# Single changes in a minibinder against RodA

The target was the rod shape-determining protein RodA from Neisseria, possibly just one domain of it.

Target sequence: MLIEENTATAATAITAYHQGVIEAGGEMWTQPIVLKSDTITLMADKKPLELHTGDFFQTASDEVLPEVIIVGTGAKQEFIHPKIIAEAASRGVGLECMNTASACRTLVLLQGEGRSVWAWLWP

Starting binder sequence: MSELERLKRELVERGVDEENAGGLIEAMIEVAVELVEAAEARGRDAEEEVERAARSYFTDPSDRIFVRYLAEVLVRRARERLRQ

Backbone model:
Amino acid sequence: MLIEENTATAATAITAYHQGVIEAGGEMWTQPIVLKSDTITLMADKKPLELHTGDFFQTASDEVLPEVIIVGTGAKQEFIHPKIIAEAASRGVGLECMNTASACRTLVLLQGEGRSVWAWLWP
Amino acid sequence: MSELERLKRELVERGVDEENAGGLIEAMIEVAVELVEAAEARGRDAEEEVERAARSYFTDPSDRIFVRYLAEVLVRRARERLRQ
Repeated sequence: MLIEENTATAATAITAYHQGVIEAGGEMWTQPIVLKSDTITLMADKKPLELHTGDFFQTASDEVLPEVIIVGTGAKQEFIHPKIIAEAASRGVGLECMNTASACRTLVLLQGEGRSVWAWLWP
Repeated sequence: MSELERLKRELVERGVDEENAGGLIEAMIEVAVELVEAAEARGRDAEEEVERAARSYFTDPSDRIFVRYLAEVLVRRARERLRQ
């Protein structure tokens, strides 16, 4: 009888972060990435302040929204537009910005608790 | 130094590009207007709501004193705009 893990999936599991490299989903990422549901995808090479609400929330979507969105902005905390955070809150989504080291630690904690969380991470 | 100039300096010291600081402050005030208006319409504590938003902008514990100052400024400016 096989016993499955009952927490975060391997596809989006973060296993390490250091010096511009994120280890997630069994791969090493040196470009900005999005961890969403069970997938990791590359993000356009934008600065955090160049993002808009459409980068996080699709219009006319049946998509189930997470409880939390974590934004890791690289070695130092940078900012996303406050209106994005306000839009997330209006949809019942908590959105928090921090440096990527803190973001990875927070993401691992939330995933380990079984919480629904998405992440936008700059290495 | 004016209050807004002080806030710009504080943001730049925390890594915000100087060219973006003014726009970021304006965006924070616009969000604060919405929060104050909604909180007062529902009988909630507007100051607490704005401080919660400010904490989401600056999540590092070392910024806690600055966050309280920022929230105070944002509430006052938001209320000034709502009177217009």

All structures and binding outcomes came from computed models of the complex, not from measurement.

## 1. Phenylalanine 58 to alanine

The first mutant changed binder phenylalanine 58, a loop residue resting against target Phe79, to alanine. If this change were made, the model indicated, binding would probably be severely compromised. No reliable binding arrangement emerged, likely because a methyl group could not replace the broad contact between two aromatic rings.

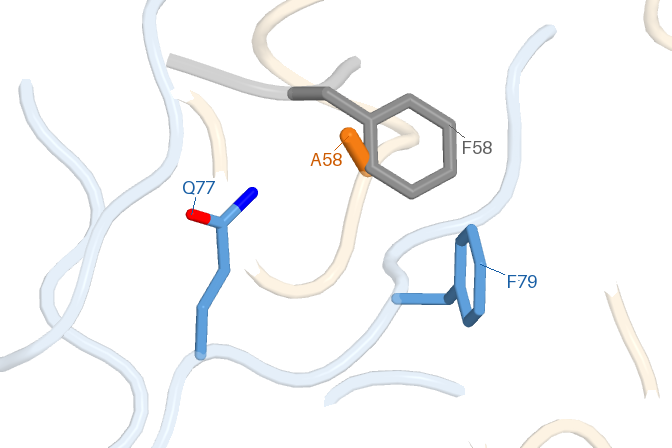
Phenylalanine 58 to alanine, with the old side chain in gray, the new one in orange, and target Gln77 and Phe79 in blue. The close-ups each come from a single predicted structure, whose polar contacts are dashed; the discussion ignores those that don't recur across predictions.

## 2. Tyrosine 57 to glycine

Binder tyrosine 57, in helix 3, was changed to glycine. It had lain against target Pro82 and Ile85, with its backbone hydrogen-bonded to target Gln77. Compared with the best design so far, predicted binding was far weaker. The binder could not be placed with confidence. Glycine probably both emptied a nonpolar contact and loosened the helix.

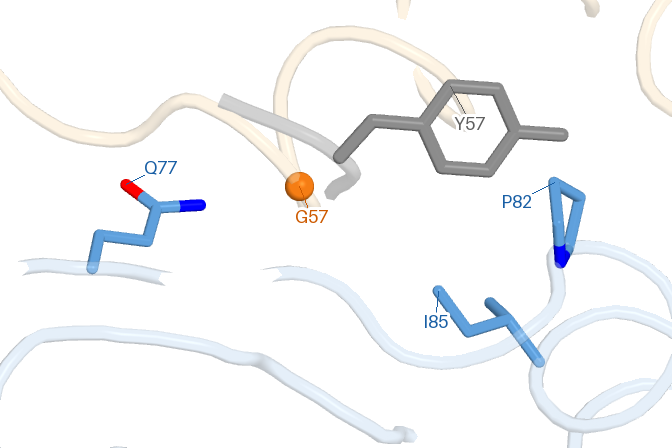
Tyrosine 57 to glycine, overlaid on the earlier design's pose, with target Gln77, Pro82 and Ile85.

## 3. Valine 31 to alanine

In binder helix 2, valine 31 touched target Pro82, Lys83 and Ala86, and was changed to alanine. Per the model, binding moved upward, and this mutant became the best design so far.

Ala31 kept only the Pro82 contact. Binder Ser56 now met target Ile85 and Leu95 and hydrogen-bonded to the Leu95 backbone. A salt bridge from binder Glu30 to target Lys83 disappeared, as did a hydrogen bond from binder Thr59 to the target Cys97 backbone. The smaller, helix-favoring side chain may have let the binder settle into a fit that outweighed these losses.

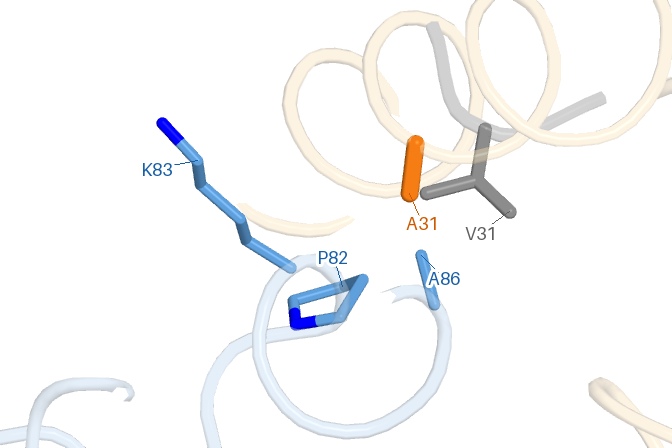
Valine 31 to alanine, with target Pro82, Lys83 and Ala86.

## 4. Valine 16 to alanine

Binder valine 16, a loop residue touching target Phe79, was changed to alanine. Once the change was introduced, the predicted interaction strengthened greatly, and it was carried forward.

Ala16 still touched Phe79, now joined by binder Leu11, and binder Glu34 formed a salt bridge with target Lys83. Trimming the branched side chain plausibly gave the target's ring more room while preserving a nonpolar contact.

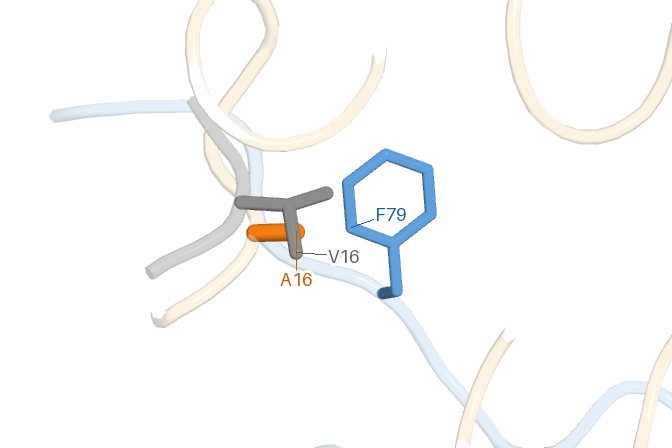
Valine 16 to alanine, beside target Phe79.

## 5. Threonine 59 to proline

Binder threonine 59, in a loop and by now lying against target Glu96, was changed to proline. With this change, binding was expected to be compromised, so threonine stayed.

Pro59 touched target Glu96 and Cys97, while the salt bridge between binder Glu34 and target Lys83 was lost. Proline restricts the backbone and cannot donate a hydrogen bond, which may have made it a poor neighbor for this target strand.

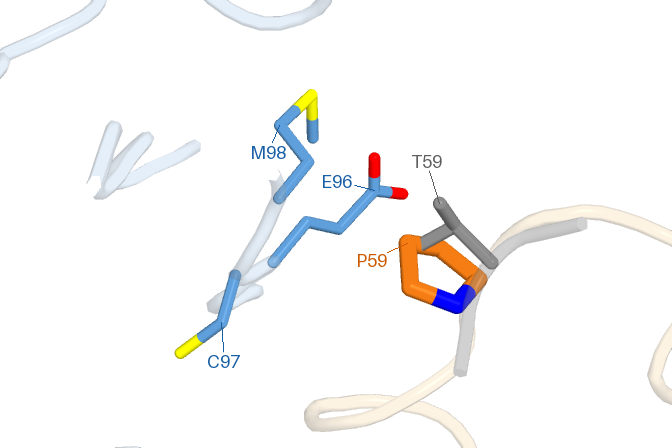
Threonine 59 to proline, with target Glu96, Cys97 and Met98.

## 6. Alanine 16 to leucine

Binder alanine 16, in contact with target Phe79, was changed to leucine. Against the best design so far, modelled binding was weaker, and alanine was retained.

Leu16 still reached Phe79, but the salt bridge from binder Glu34 to target Lys83 was absent. With both valine and leucine faring worse than alanine, extra nonpolar bulk here seemed to hinder the fit around the ring.

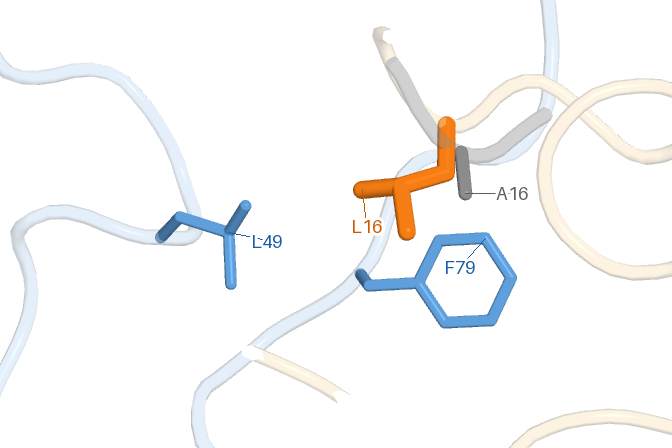
Alanine 16 to leucine, with target Leu49 and Phe79.

## 7. Serine 56 to tyrosine

Binder serine 56, in helix 3, was changed to tyrosine. It had touched target Ile85 and Leu95, hydrogen-bonded to the Leu95 backbone, and shared a backbone-to-backbone hydrogen bond with target Cys97. In the model, binding moved sharply downward. No dependable complex was found. Hydrogen bonds to a backbone require close approach, which the large ring probably prevented.

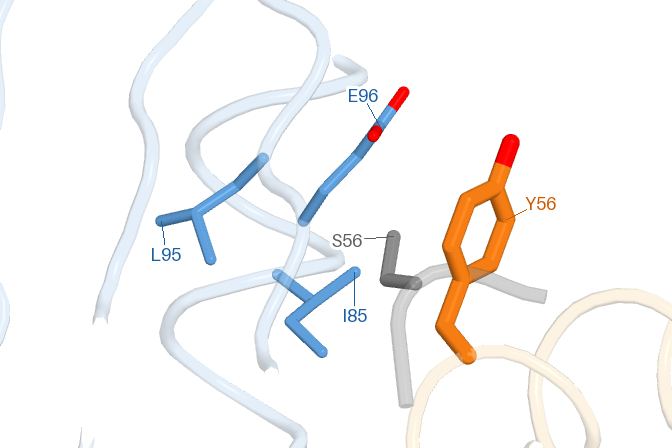
Serine 56 to tyrosine, with target Ile85, Leu95 and Glu96.

## 8. Leucine 24 to phenylalanine

Binder leucine 24, which reached from helix 2 to target Phe79 and Pro82, was changed to phenylalanine. Once the ring was introduced, the computed interaction weakened greatly. The binder's position became uncertain. Since both side chains are nonpolar, shape was the likely cause, with a flat, rigid ring unable to fit where leucine had.

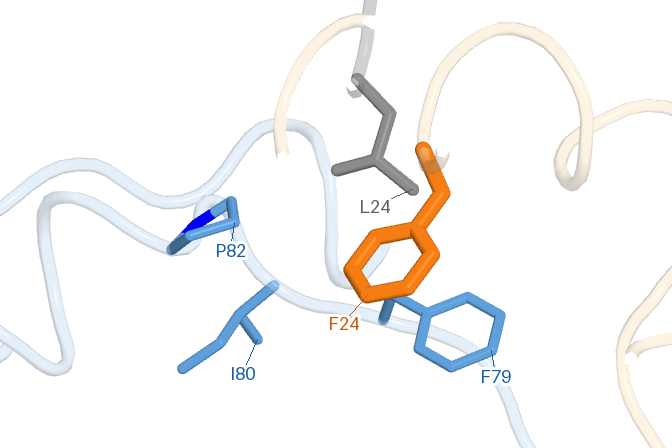
Leucine 24 to phenylalanine, with target Phe79, Ile80 and Pro82.

## 9. Alanine 31 to tyrosine

Binder alanine 31, resting on target Pro82, was changed to tyrosine. Were this change made, binding would be expected to suffer badly. The model gave no trustworthy arrangement of the two proteins. A site that preferred alanine to valine probably had no space for an aromatic ring.

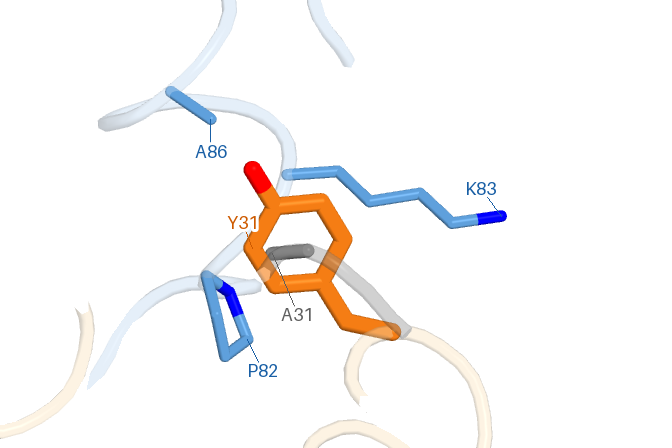
Alanine 31 to tyrosine, with target Pro82, Lys83 and Ala86.

## 10. Threonine 59 to asparagine

Binder threonine 59, still against target Glu96, was changed to asparagine. Relative to the best design so far, predicted binding was stronger, and the change joined the alanines at positions 16 and 31.

Asn59 hydrogen-bonded to the backbone of target Cys97. Binder Leu11 lost contact with target Phe79, binder Ser56 no longer packed against target Leu95 although it kept its hydrogen bond, and binder Glu34 lost its salt bridge to target Lys83. Threonine had bonded to Cys97 in the starting design, so the longer amide may have restored a link that had slipped out of reach. The result also suggested that the salt bridge was dispensable.

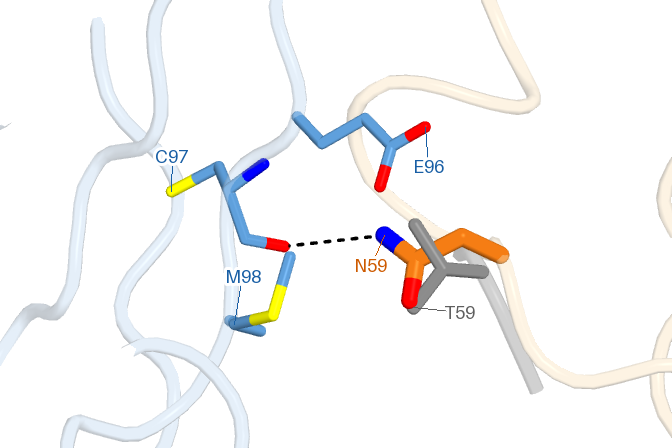
Threonine 59 to asparagine, with target Glu96, Cys97 and Met98.

## 11. Serine 56 to glutamate

Binder serine 56, touching target Ile85 and hydrogen-bonded to the backbones of target Leu95 and Cys97, was changed to glutamate. According to the model, binding fell steeply. No convincing complex remained. Glutamate was probably too long, and its charged carboxylate, unlike a hydroxyl, could not donate a hydrogen bond to the strand.

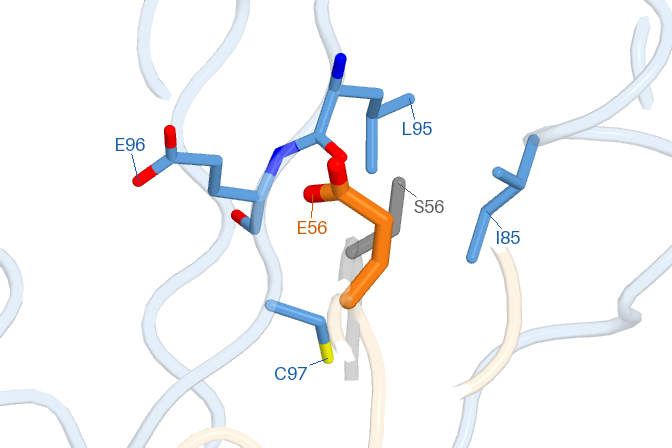
Serine 56 to glutamate, with target Ile85, Leu95, Glu96 and Cys97.

## 12. Serine 56 to tyrosine, alongside Asn59

The change of binder serine 56 to tyrosine was repeated in the design carrying Asn59, where serine engaged target Ile85, Leu95 and Cys97. Once tyrosine was in place, the predicted interaction weakened drastically. Again the binder had no reliable position, suggesting that the altered loop had made no extra room.

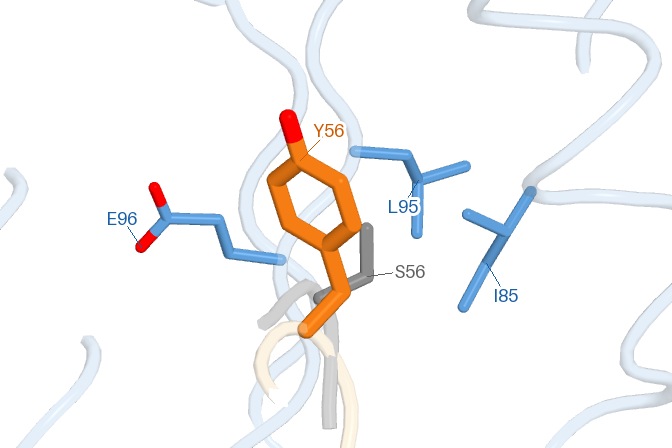
Serine 56 to tyrosine, beside target Ile85, Leu95 and Glu96.

## 13. Alanine 27 to tyrosine

Binder alanine 27, one helical turn from Ala31 and likewise touching target Pro82, was changed to tyrosine. If made, this change was predicted to compromise binding severely. The model could not dock the mutant with confidence, perhaps because the ring held helix 2 away from Pro82.

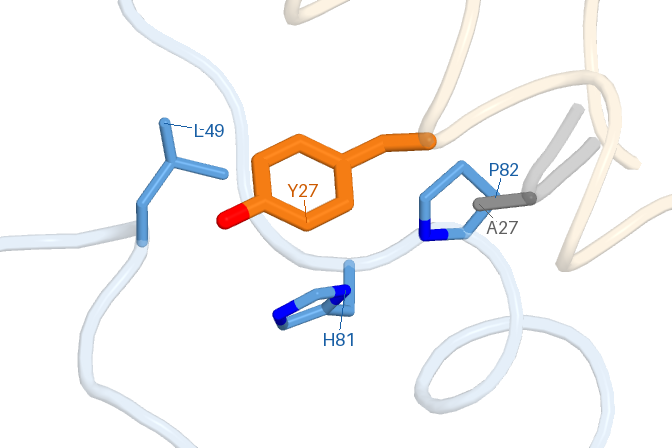
Alanine 27 to tyrosine, with target Leu49, His81 and Pro82.

## 14. Alanine 53 to glycine

Binder alanine 53, in helix 3, only grazed target Ile85 and was changed to glycine. Set against the best design so far, computed binding was much weaker. Gly53 grazed Ile85 too, so the contacts did not explain the loss. Glycine's flexibility may have unsettled the helix carrying binder Ser56 and Tyr57.

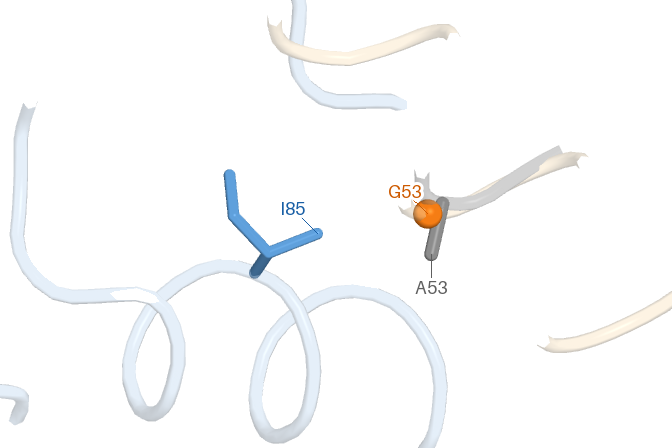
Alanine 53 to glycine, beside target Ile85.

## 15. Glutamate 80 to arginine

Binder glutamate 80, in helix 4, had no consistent contact with the target and was changed to arginine. Per the model, binding moved neither up nor down appreciably, and the change was not kept. Arg80 also found no lasting partner, so the charge reversal probably lay too far from the interface to matter.

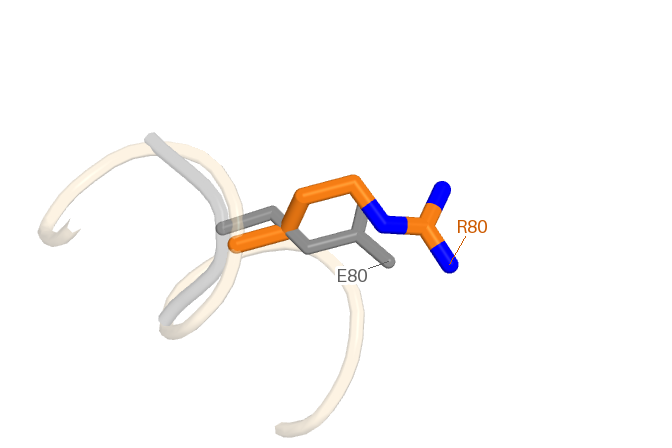
Glutamate 80 to arginine, with no target residue near enough to be shown.

## 16. Leucine 24 to glutamate

Binder leucine 24, lying against target Phe79 and Pro82, was changed to glutamate. With glutamate introduced, the modelled interaction became far weaker. No well-defined complex resulted. Burying a charge against these nonpolar rings would likely cost hydration without supplying a polar partner in return.

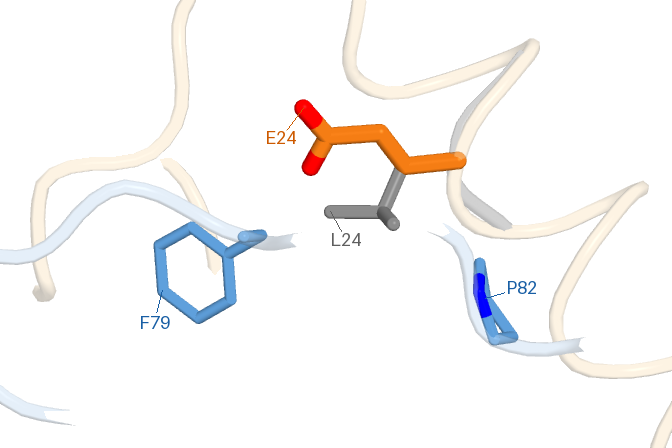
Leucine 24 to glutamate, overlaid on the earlier design's pose, with target Phe79 and Pro82.

## 17. Serine 56 to arginine

Binder serine 56, next to target Ile85 and bonded to the target backbone at Leu95 and Cys97, was changed to arginine. If this change were made, predicted binding would be greatly impaired. The binder's placement was unreliable. Arginine can donate hydrogen bonds, yet it fared like tyrosine and glutamate, pointing to size as the likely shared problem.

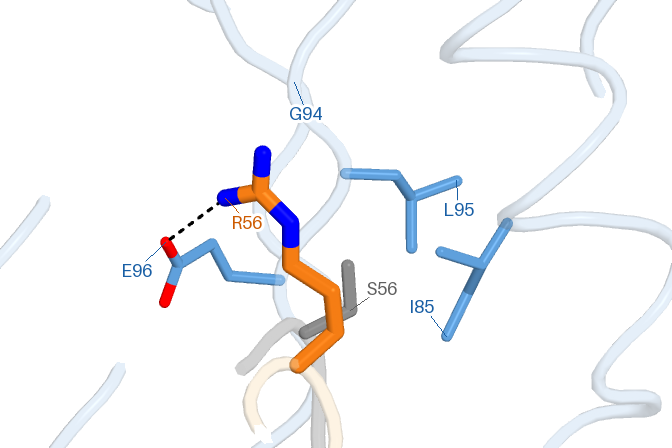
Serine 56 to arginine, with target Ile85, Gly94, Leu95 and Glu96.

## 18. Leucine 35 to glutamate

Binder leucine 35, in helix 2, leaned on target Ala86 and was changed to glutamate. Versus the best design so far, predicted binding was far weaker. Glu35 made no persistent target contact, and a new contact between binder Asn20 and target Leu49 did not compensate. Leucine had probably given the target helix a nonpolar cover that a carboxylate could not.

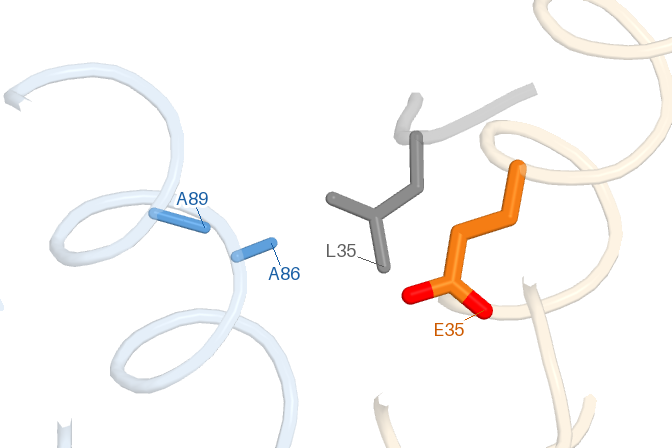
Leucine 35 to glutamate, with target Ala86 and Ala89.

## 19. Alanine 31 to lysine

Binder alanine 31, against target Pro82, was changed to lysine. In the prediction, binding moved far downward. No credible arrangement was obtained. As with valine and tyrosine, bulk was the likely drawback, perhaps compounded by repulsion from target Lys83.

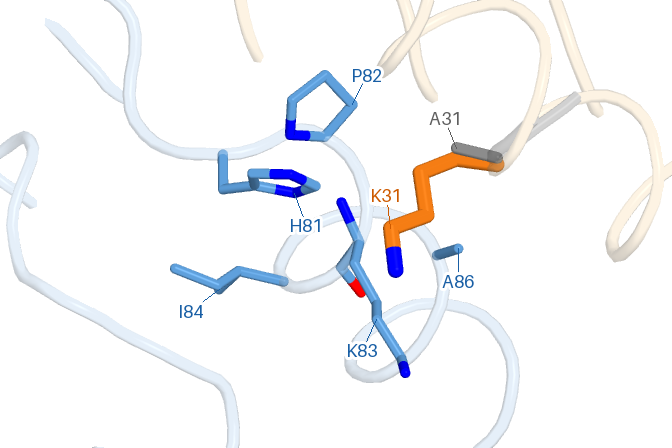
Alanine 31 to lysine, overlaid on the earlier design's pose, with target His81, Pro82, Lys83, Ile84 and Ala86.

## What the predictions favored

The best design overall combined valine 31 to alanine, valine 16 to alanine and threonine 59 to asparagine. It was predicted to bind far better than the starting design, and its interface was modelled with confidence.

Final binder sequence: MSELERLKRELVERGADEENAGGLIEAMIEAAVELVEAAEARGRDAEEEVERAARSYFNDPSDRIFVRYLAEVLVRRARERLRQ

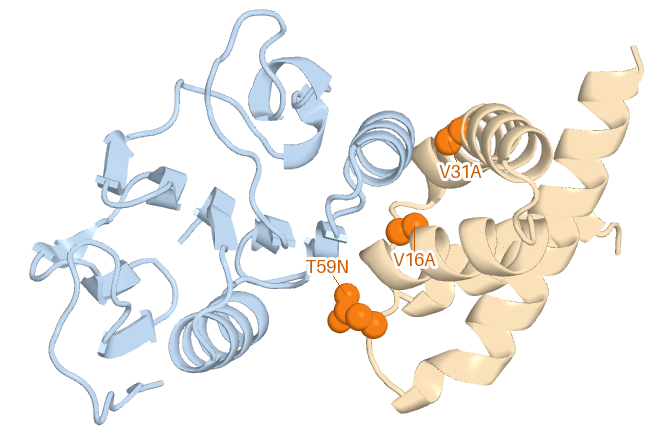
The final complex, with the target in pale blue, the binder in pale orange, and side chains that differ from the start as orange spheres.

The predictions favored a closely fitted nonpolar surface over target Phe79, Pro82, Ile85 and Ala86. On the binder, this meant aromatic rings at positions 57 and 58 and leucines at 24 and 35. In the final model, binder Tyr57 touched target Phe79, Ile80, Pro82 and Ile85 and made hydrogen bonds to target Gln77 and the Ile80 backbone. Binder Met28 also touched Pro82 but was never varied.

Around these larger residues, small ones were favored: alanine at binder position 16 beside target Phe79, and at 27 and 31 against target Pro82. Along the target strand, the preference was for compact polar residues that could bond to its backbone, with binder Ser56 engaging Leu95 and Cys97, and binder Asn59 engaging Cys97. Salt bridges to target Lys83 appeared expendable.

The predictions argued against added bulk at binder positions 16, 24, 27, 31 and 56, negative charge at 24 and 35, removal of the rings at 57 and 58, glycine at 53 and proline at 59.